The target is the ribosome recycling factor of Phytoplasma.

Target sequence: MEDLAKNILDKLETKMLKNHKTMLEKFSIIRTGVANPQILDKIKIMYYNEEILLKNLSTINVEQGNQINIKPFDSSLIPEITKVLLSSKLGITPQNNGVIIKLIFPQPTEEERLKLVKEIKKIAEQVKVSIRQLRKLGNDEIKKLKLNNFLENSFLEKIQEFHNKWIDNVEIEKNKKNKELLKV

Starting binder sequence: SIEEIEKILKILYEQLKILEEKADILSGMGGSEDEQYVVFLQIREVAKQIYILKKELERLRAAQ

Predicted structure:
């Protein structure tokens, strides 16, 4: 029974972590007008039929705070890199001159910034609702085990700690994204 | 042989992983473009070897 309770906790935290990861992915799609080269960290390019990270095939730098310059070590990769960037939902058409690929991030208007703040808030609230639902399900599953009061309360307390941790993390990430977005 | 090729491929994928980790470190530490290019050349060569061996493996498996 105690081993079953530990398994419930492990599954619960894994689901909460997955919700948090999904939120971060949704935040990364929101364009703030700041050139963040980390948006390229997971992009893979087919090179000799192997998937290799774009950042391992090129030099990547930021220019003027709003532009990412990608210089592939092998210029034959430019068509493939351009294709992958177009399909990656960056929302930016890559510009290239045959040597360097440029991603120019336009600054959002004040109206656009306000809309994006509302979208960020909506995403964060949806994740918080999901975390609260997971806490309820976890609590219900622990109670079904009919453990003694001391053990049951111990596991319920751990579930509350998971909930509080992930709610706090959601709020922190929301505030970081809003700060990035409202930066002039 | 098929088994020998598979063993070599395993070694080459391990080498590719090490090279990619080295490239990641150089990028994060602000390594010079020349240093990053040298690691890229090593990545390219290992990727070429993997490609050639995978084609040979497909040929040998099709012959069985």
């Amino acid at each position: 029974m105690e081993d079953l309770a530990k398994n419930i906790l492990d599954k619960l935290e894994t689901k909460m972590l997955k919700n948090h990861k999904t939120m971060l992915e949704k935040f990364s799609i929101i364009r703030t007008g700041v050139a963040n080269p980390q948006i390229l960290d997971k992009i893979k390019i087919m090179y000799y039929n192997e998937e290799i990270l774009l950042k391992n095939l090129s030099t990547i730098n930021v220019e003027q705070g709003n532009q990412i310059n990608i210089k592939p070590f092998d210029s034959s990769l430019i068509p493939e890199i351009t294709k992958v960037l177009l399909s990656s939902k960056l929302g930016i058409t890559p510009q290239n001159n045959g040597v360097i690929i440029k991603l120019i991030f336009p600054q959002p208007t004040e109206e656009e910034r306000l809309k994006l703040v509302k979208e960020i808030k909506k995403i964060a609230e949806q994740v918080k609702v999901s975390i609260r639902q997971l806490r309820k399900l976890g609590n219900d599953e622990i109670k079904k085990l009919k453990l003694n009061n001391f053990l049951e309360n111990s596991f319920l307390e751990k579930i509350q700690e998971f909930h509080n941790k992930w709610i706090d993390n959601v709020e922190i990430e929301k505030n970081k994204k809003n700060k990035e977005l409202l930066k002039v | 042989s098929i088994e020998e090729i598979e063993k070599i491929l395993k070694i080459l994928y391990e080498q590719l992983k090490i090279l990619e980790e080295k490239a990641d470190i150089l990028s994060g530490m602000g390594g010079s473009e020349d240093e990053q290019y040298v690691v890229f050349l090593q990545i390219r060569e290992v990727a070429k070897q993997i490609y050639i061996l995978k084609k040979e493996l497909e040929r040998l498996r099709a012959a069985q």

All structures and effects described here are computational predictions, and none has been confirmed by experiment.

## Candidate 1: R44E and A47S

With R44E and A47S in the binder's second helix, predicted target engagement falls below that of the parent sequence. In the parent, R44 lies against target Y47 and Y48, and A47 touches target Y48. The candidate cannot be placed reliably on the target. A negative charge and an added hydroxyl may suit this aromatic patch poorly, but their effects cannot be separated. Both changes are discarded.

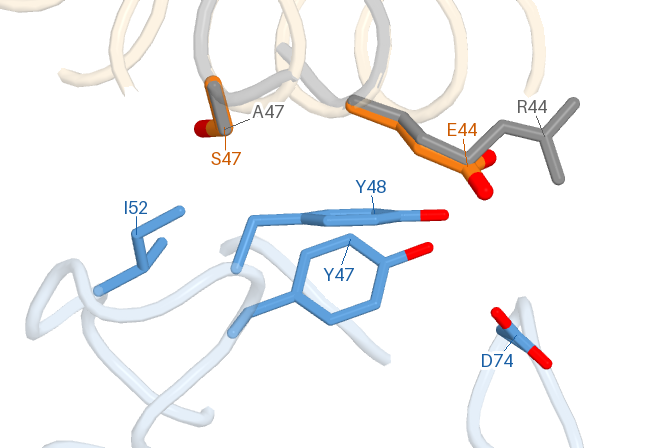
R44E and A47S are overlaid on the parent's pose near target Y47 and Y48, with old side chains in gray, new ones in orange and target residues in blue. Throughout, dashed lines are the polar contacts of just the one model drawn; the discussion ignores those that don't recur across predictions.

## Candidate 2: F40L and K48Y

Introduced together, F40L and K48Y produce a loss in predicted binding. Binder F40 normally spans target Y47, L57, F73 and D74, while binder K48 rests against target Y48. The new binding arrangement is uncertain. Leucine may cover the largely hydrophobic patch less fully than phenylalanine, although the tyrosine could equally be responsible. The parent sequence stands.

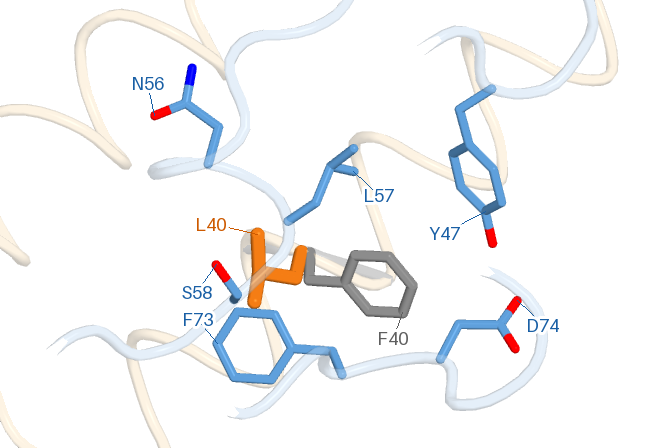
F40L is superimposed on the parent's pose among target Y47, L57, F73 and D74.

## Candidate 3: A23I and K54M

Swapped into the parent sequence, A23I and K54M impair modelled binding. A23, in the binder's first helix, sits against target N56, and binder K54 forms a salt bridge with target E50. No dependable complex emerges. Methionine cannot supply the charge, and isoleucine may crowd a space that accommodates alanine, so either could contribute. Neither is kept.

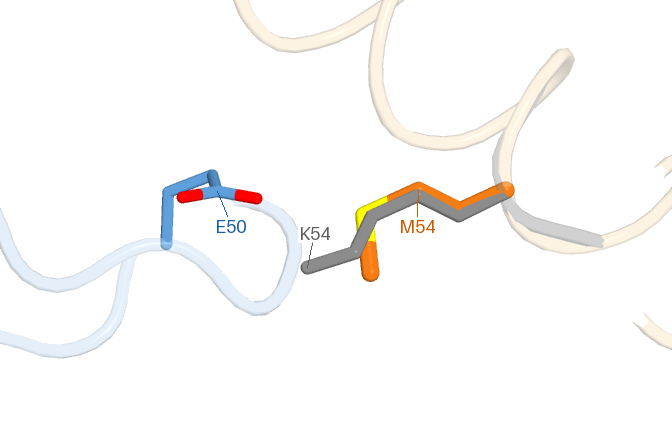
K54M is overlaid on the parent's pose beside target E50.

## Candidate 4: E20S

The E20S form of the binder is predicted to grip the target more tightly. The original glutamate, in the first helix, both touches target N56 and hydrogen-bonds to it. With serine, the link to N56 is a hydrogen bond involving the backbone. A small, neutral side chain may let the helix settle more comfortably against this part of the target. E20S enters the parent sequence.

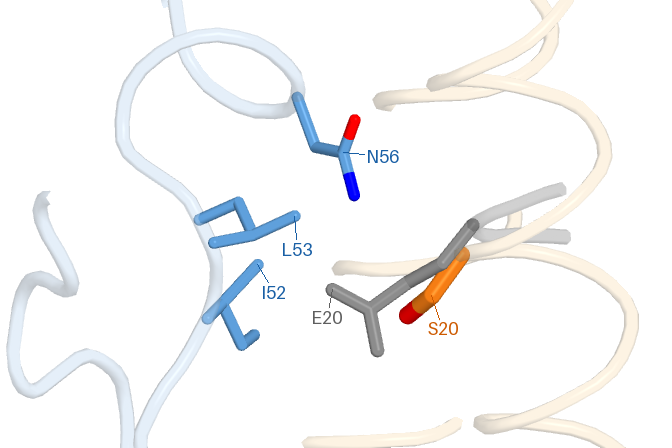
E20S is shown with target I52, L53 and N56.

## Candidate 5: L16V and E33K

Predicted binding by the L16V and E33K variant trails far behind that of the parent sequence. There, binder L16 contacts target E50 and binder E33 contacts target T59, whereas the variant has no trustworthy placement. E33 also paired with target K71 in the starting design, so a lysine here may meet repulsion. The shorter reach of valine could add to the loss. Both changes are dropped.

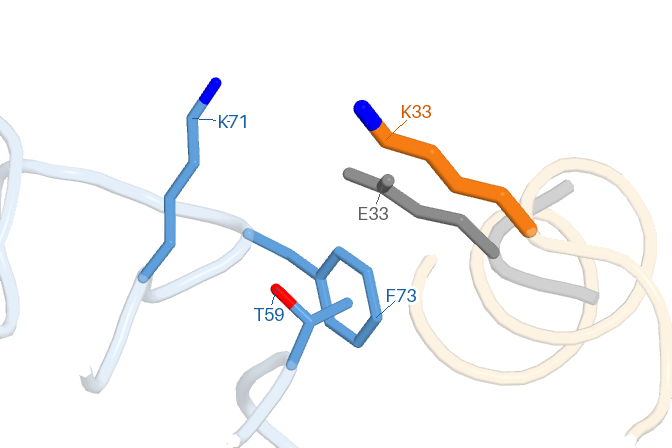
E33K is shown near target T59, K71 and F73.

## Candidate 6: Q36N and A47F

According to the structural model, Q36N with A47F sharply decreases binding. In the parent, binder Q36 lies against target F73 and binder A47 against target Y48. The candidate's position is too uncertain to assign new contacts. Asparagine may fall short of F73, or the rigid phenylalanine ring may fit awkwardly beside the target's tyrosines. The parent sequence is retained.

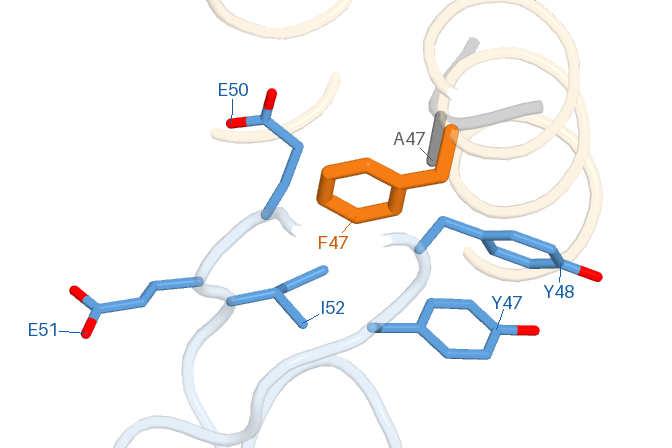
A47F is shown among target Y47, Y48, E50 and I52.

## Candidate 7: K54F

With K54F alone, computed target engagement is greatly reduced. The change removes the binder's salt bridge to target E50 and leaves the complex without a well-defined arrangement. Together with the earlier candidate containing K54M, this suggests that E50 needs a positive partner here, for which a hydrophobic side chain cannot substitute. K54 stays.

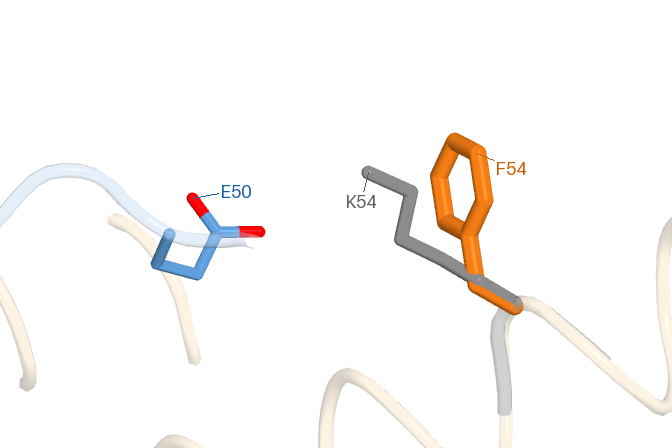
K54F is superimposed on the parent's pose next to target E50.

## Candidate 8: R44Q and A47L

Introduced into the parent sequence, R44Q and A47L produce a gain in predicted binding. Binder Q44 gives up arginine's contact with target Y48, but still lies against target Y47 and now hydrogen-bonds to it. Where alanine reached only target Y48, binder L47 also reaches Y47, E50 and I52. Elsewhere, binder L16 meets target I52 as binder I43 leaves it, and binder E33 regains its salt bridge with target K71.

The pair plausibly combines a well-placed polar bond with better filling of a mostly nonpolar hollow. Both changes are carried forward.

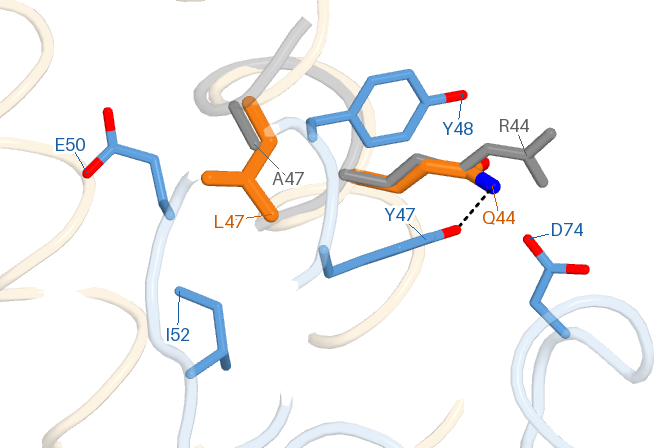
A47L and R44Q are shown with target Y47, Y48, E50 and I52.

## Candidate 9: L16V and Y51S

Swapping in L16V and Y51S weakens modelled binding. Binder L16 rests against target I52, which valine only grazes. Binder Y51 covers target Y48 and N49, whereas serine makes no lasting contact. Both changes shorten a side chain, so lost contact surface is a likely cause, although the share of each is unknown. Neither is adopted.

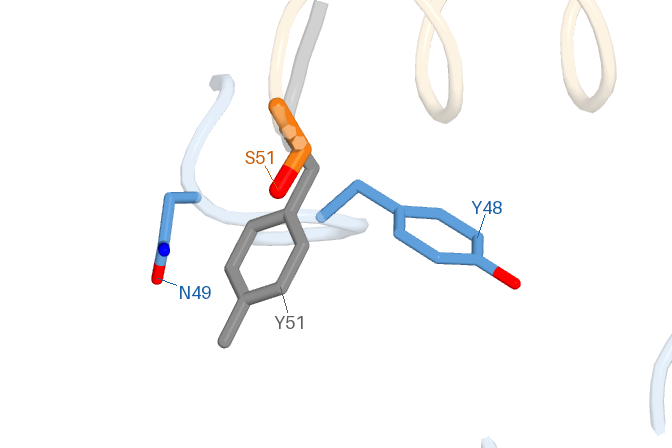
Y51S is shown beside target Y48 and N49.

## Candidate 10: Q44I

The Q44I form of the binder is expected to hold the target far less tightly. Glutamine offers target Y47 both surface contact and a hydrogen bond, and with isoleucine the binder can no longer be positioned with confidence. Isoleucine cannot make that bond, and its branching close to the backbone may also fit poorly against the tyrosine. Q44 remains.

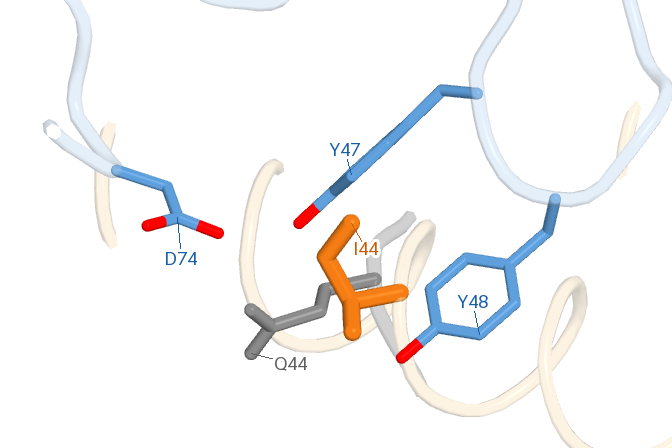
Q44I is shown near target Y47, Y48 and D74.

## Candidate 11: S27W and K48W

Predicted binding by the S27W and K48W variant falls well short of the parent's. Binder S27 only brushes target K55 in the parent, and binder K48 lies along target Y48. The variant yields no reliable arrangement. Either tryptophan may be too bulky for its site; both aromatic replacements of K48 accompany losses, but neither is tested alone. The changes are set aside.

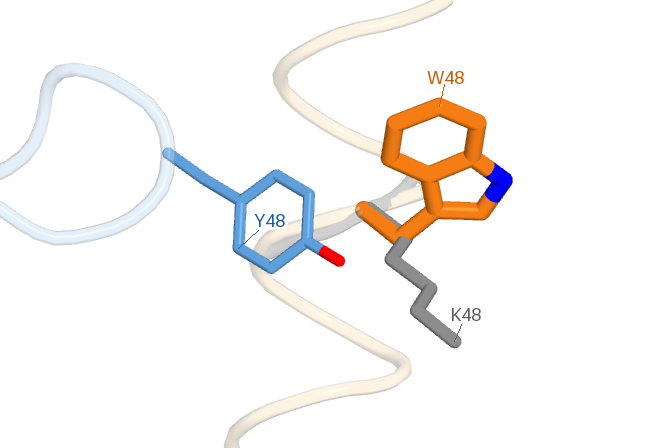
K48W is overlaid on the parent's pose beside target Y48.

## Candidate 12: S20D and L47I

In the structural model, S20D with L47I greatly decreases binding. Binder S20 makes only glancing contact with target N56 in the current parent, and aspartate does little more, skimming N56 and I52. Binder I47 keeps leucine's contacts with target Y47, Y48 and E50 but loses I52. The salt bridge from binder E33 to target K71 and the contact from binder Q36 to target F73 also disappear.

These distant losses suggest that the binder shifts, whether through the altered branching at position 47 or the return of an acid at position 20. The parent sequence is unchanged.

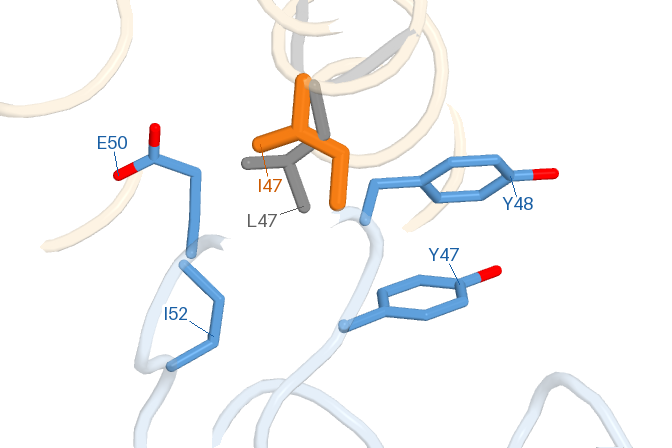
L47I is shown among target Y47, Y48, E50 and I52.

## Candidate 13: S1M

With S1M, predicted target engagement is comparable to that of the parent sequence. Neither serine nor methionine at the binder's N-terminus makes persistent contact with the target, which probably explains the indifference. Serine is retained.

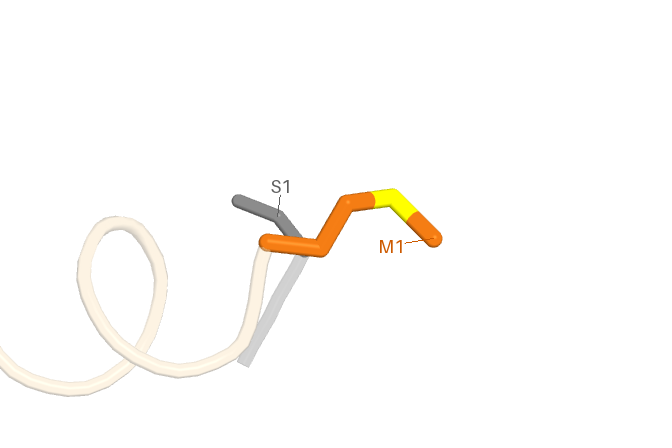
S1M is shown with no target residue close enough to be drawn.

## Candidate 14: Q44M

Introduced alone, Q44M produces a loss in computed binding. Binder M44 still lies against target Y47, but glutamine's hydrogen bond is gone. Since the two side chains are similar in size, the comparison points to the value of that bond. The larger loss with isoleucine may reflect an additional penalty for shape. Q44 is kept.

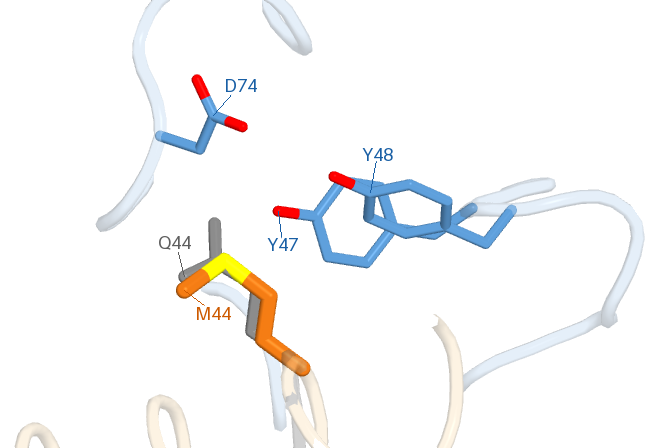
Q44M is shown with target Y47, Y48 and D74.

## Candidate 15: E45S and L47A

Swapped into the parent sequence, E45S and L47A impair predicted binding. Binder position 45 has no stable target contact before or after. Alanine at position 47 retains only target Y48, giving up Y47, E50 and I52. Binder L16 also loses target I52, although binder F40 gains target D74. The lost leucine contacts are the likelier cause, but an indirect effect of E45S cannot be excluded. Both changes are discarded.

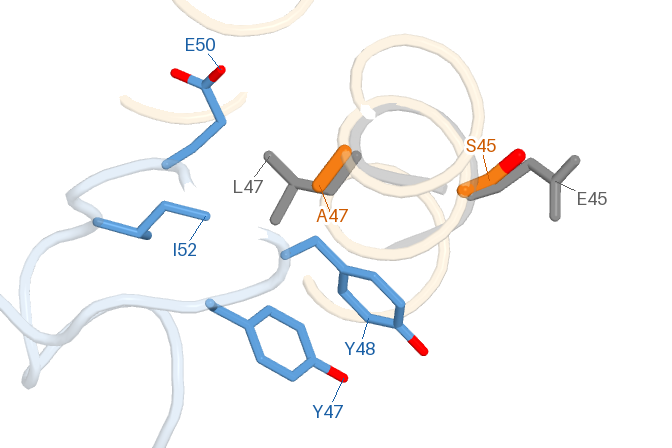
L47A and E45S are shown with target Y47, Y48, E50 and I52.

## Candidate 16: L16I and L47R

The form carrying L16I and L47R is predicted to grip the target much less tightly. Both binder leucines touch target I52 in the parent, and L47 also meets Y47, Y48 and E50. The candidate's placement is unresolved. Despite the nearby E50, arginine may be too long and polar for this hollow, and isoleucine may not reproduce the reach of L16. The leucines remain.

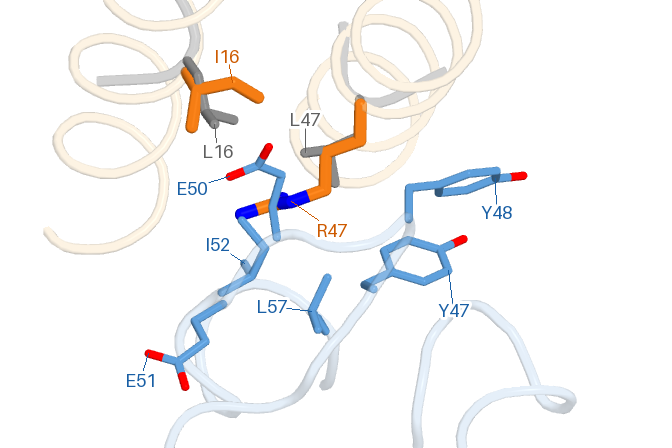
L47R and L16I are superimposed on the parent's pose near target Y47, Y48, E50 and I52.

## Candidate 17: D24S and G28D

Modelled binding by the D24S and G28D variant surpasses that of the parent sequence. Binder position 24 trades its salt bridge with target K55 for hydrogen bonds to target N56, one involving the backbone. One helical turn along, D28 takes over the pairing with K55, where glycine made no sustained contact. Binder S20 also recovers its backbone hydrogen bond with N56.

Moving the acid appears to let the helix satisfy both K55 and N56, outweighing any repulsion between binder D28 and nearby target D41. The changes are adopted as a pair.

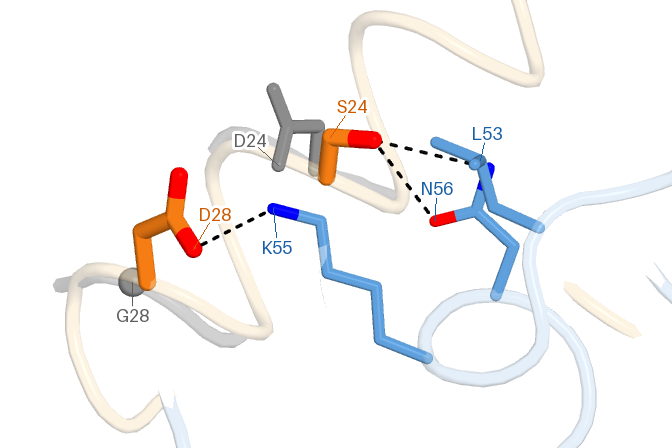
D24S and G28D are shown with target L53, K55 and N56.

## Candidate 18: L47F and Y51F

According to the structural model, L47F with Y51F markedly decreases binding. Binder F47 touches the same target residues as leucine, while binder F51 keeps target Y48 but loses N49. At target I52, binder I43 replaces binder L16. These modest differences do not fully explain so large a loss, though strain from the ring at position 47 would also fit the earlier result with A47F. Neither change is kept.

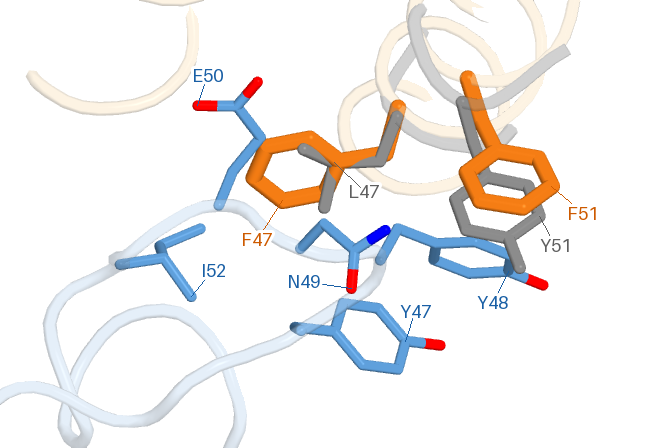
L47F and Y51F are shown among target Y47, Y48, N49, E50 and I52.

## The resulting design

The best design is candidate 17, which carries E20S, D24S, G28D, R44Q and A47L. It is predicted to bind far better than the starting design, and its interface is modelled with confidence.

Final binder sequence: SIEEIEKILKILYEQLKILSEKASILSDMGGSEDEQYVVFLQIQEVLKQIYILKKELERLRAAQ

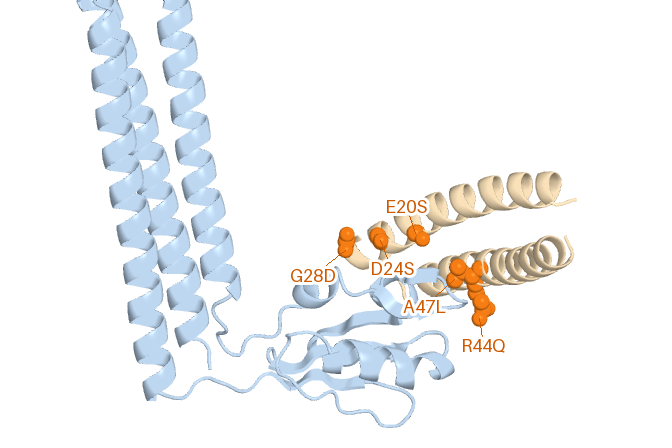
The final complex is shown with the target in pale blue, the binder in pale orange and the side chains that differ from the start as orange spheres.

## What the target asks of a binder

Around target Y47, Y48, E50 and I52, the predictions favor a closely matched shape: leucine at binder position 47, glutamine at 44 to hydrogen-bond with Y47, and leucine at 16 to reach I52. Binder K48 and Y51 cover target Y48, while Q36, Y37 and F40 gather around target F73. Among the charged contacts, single changes most directly support binder K54 opposite target E50, which binder Y13 also hydrogen-bonds. Binder E33 provides a complementary charge for target K71. Along the first helix, the favored arrangement places small serines at 20 and 24 beside target N56, with aspartate at 28 to meet target K55.

The predictions argue against hydrophobic replacements for binder Q44 or K54. With less certainty, because the changes come in pairs, they also disfavor smaller, β-branched, aromatic or charged replacements for L47, shorter side chains at 16, 36, 40 and 51, a positive charge at 33, and added bulk at 23, 27 or 48.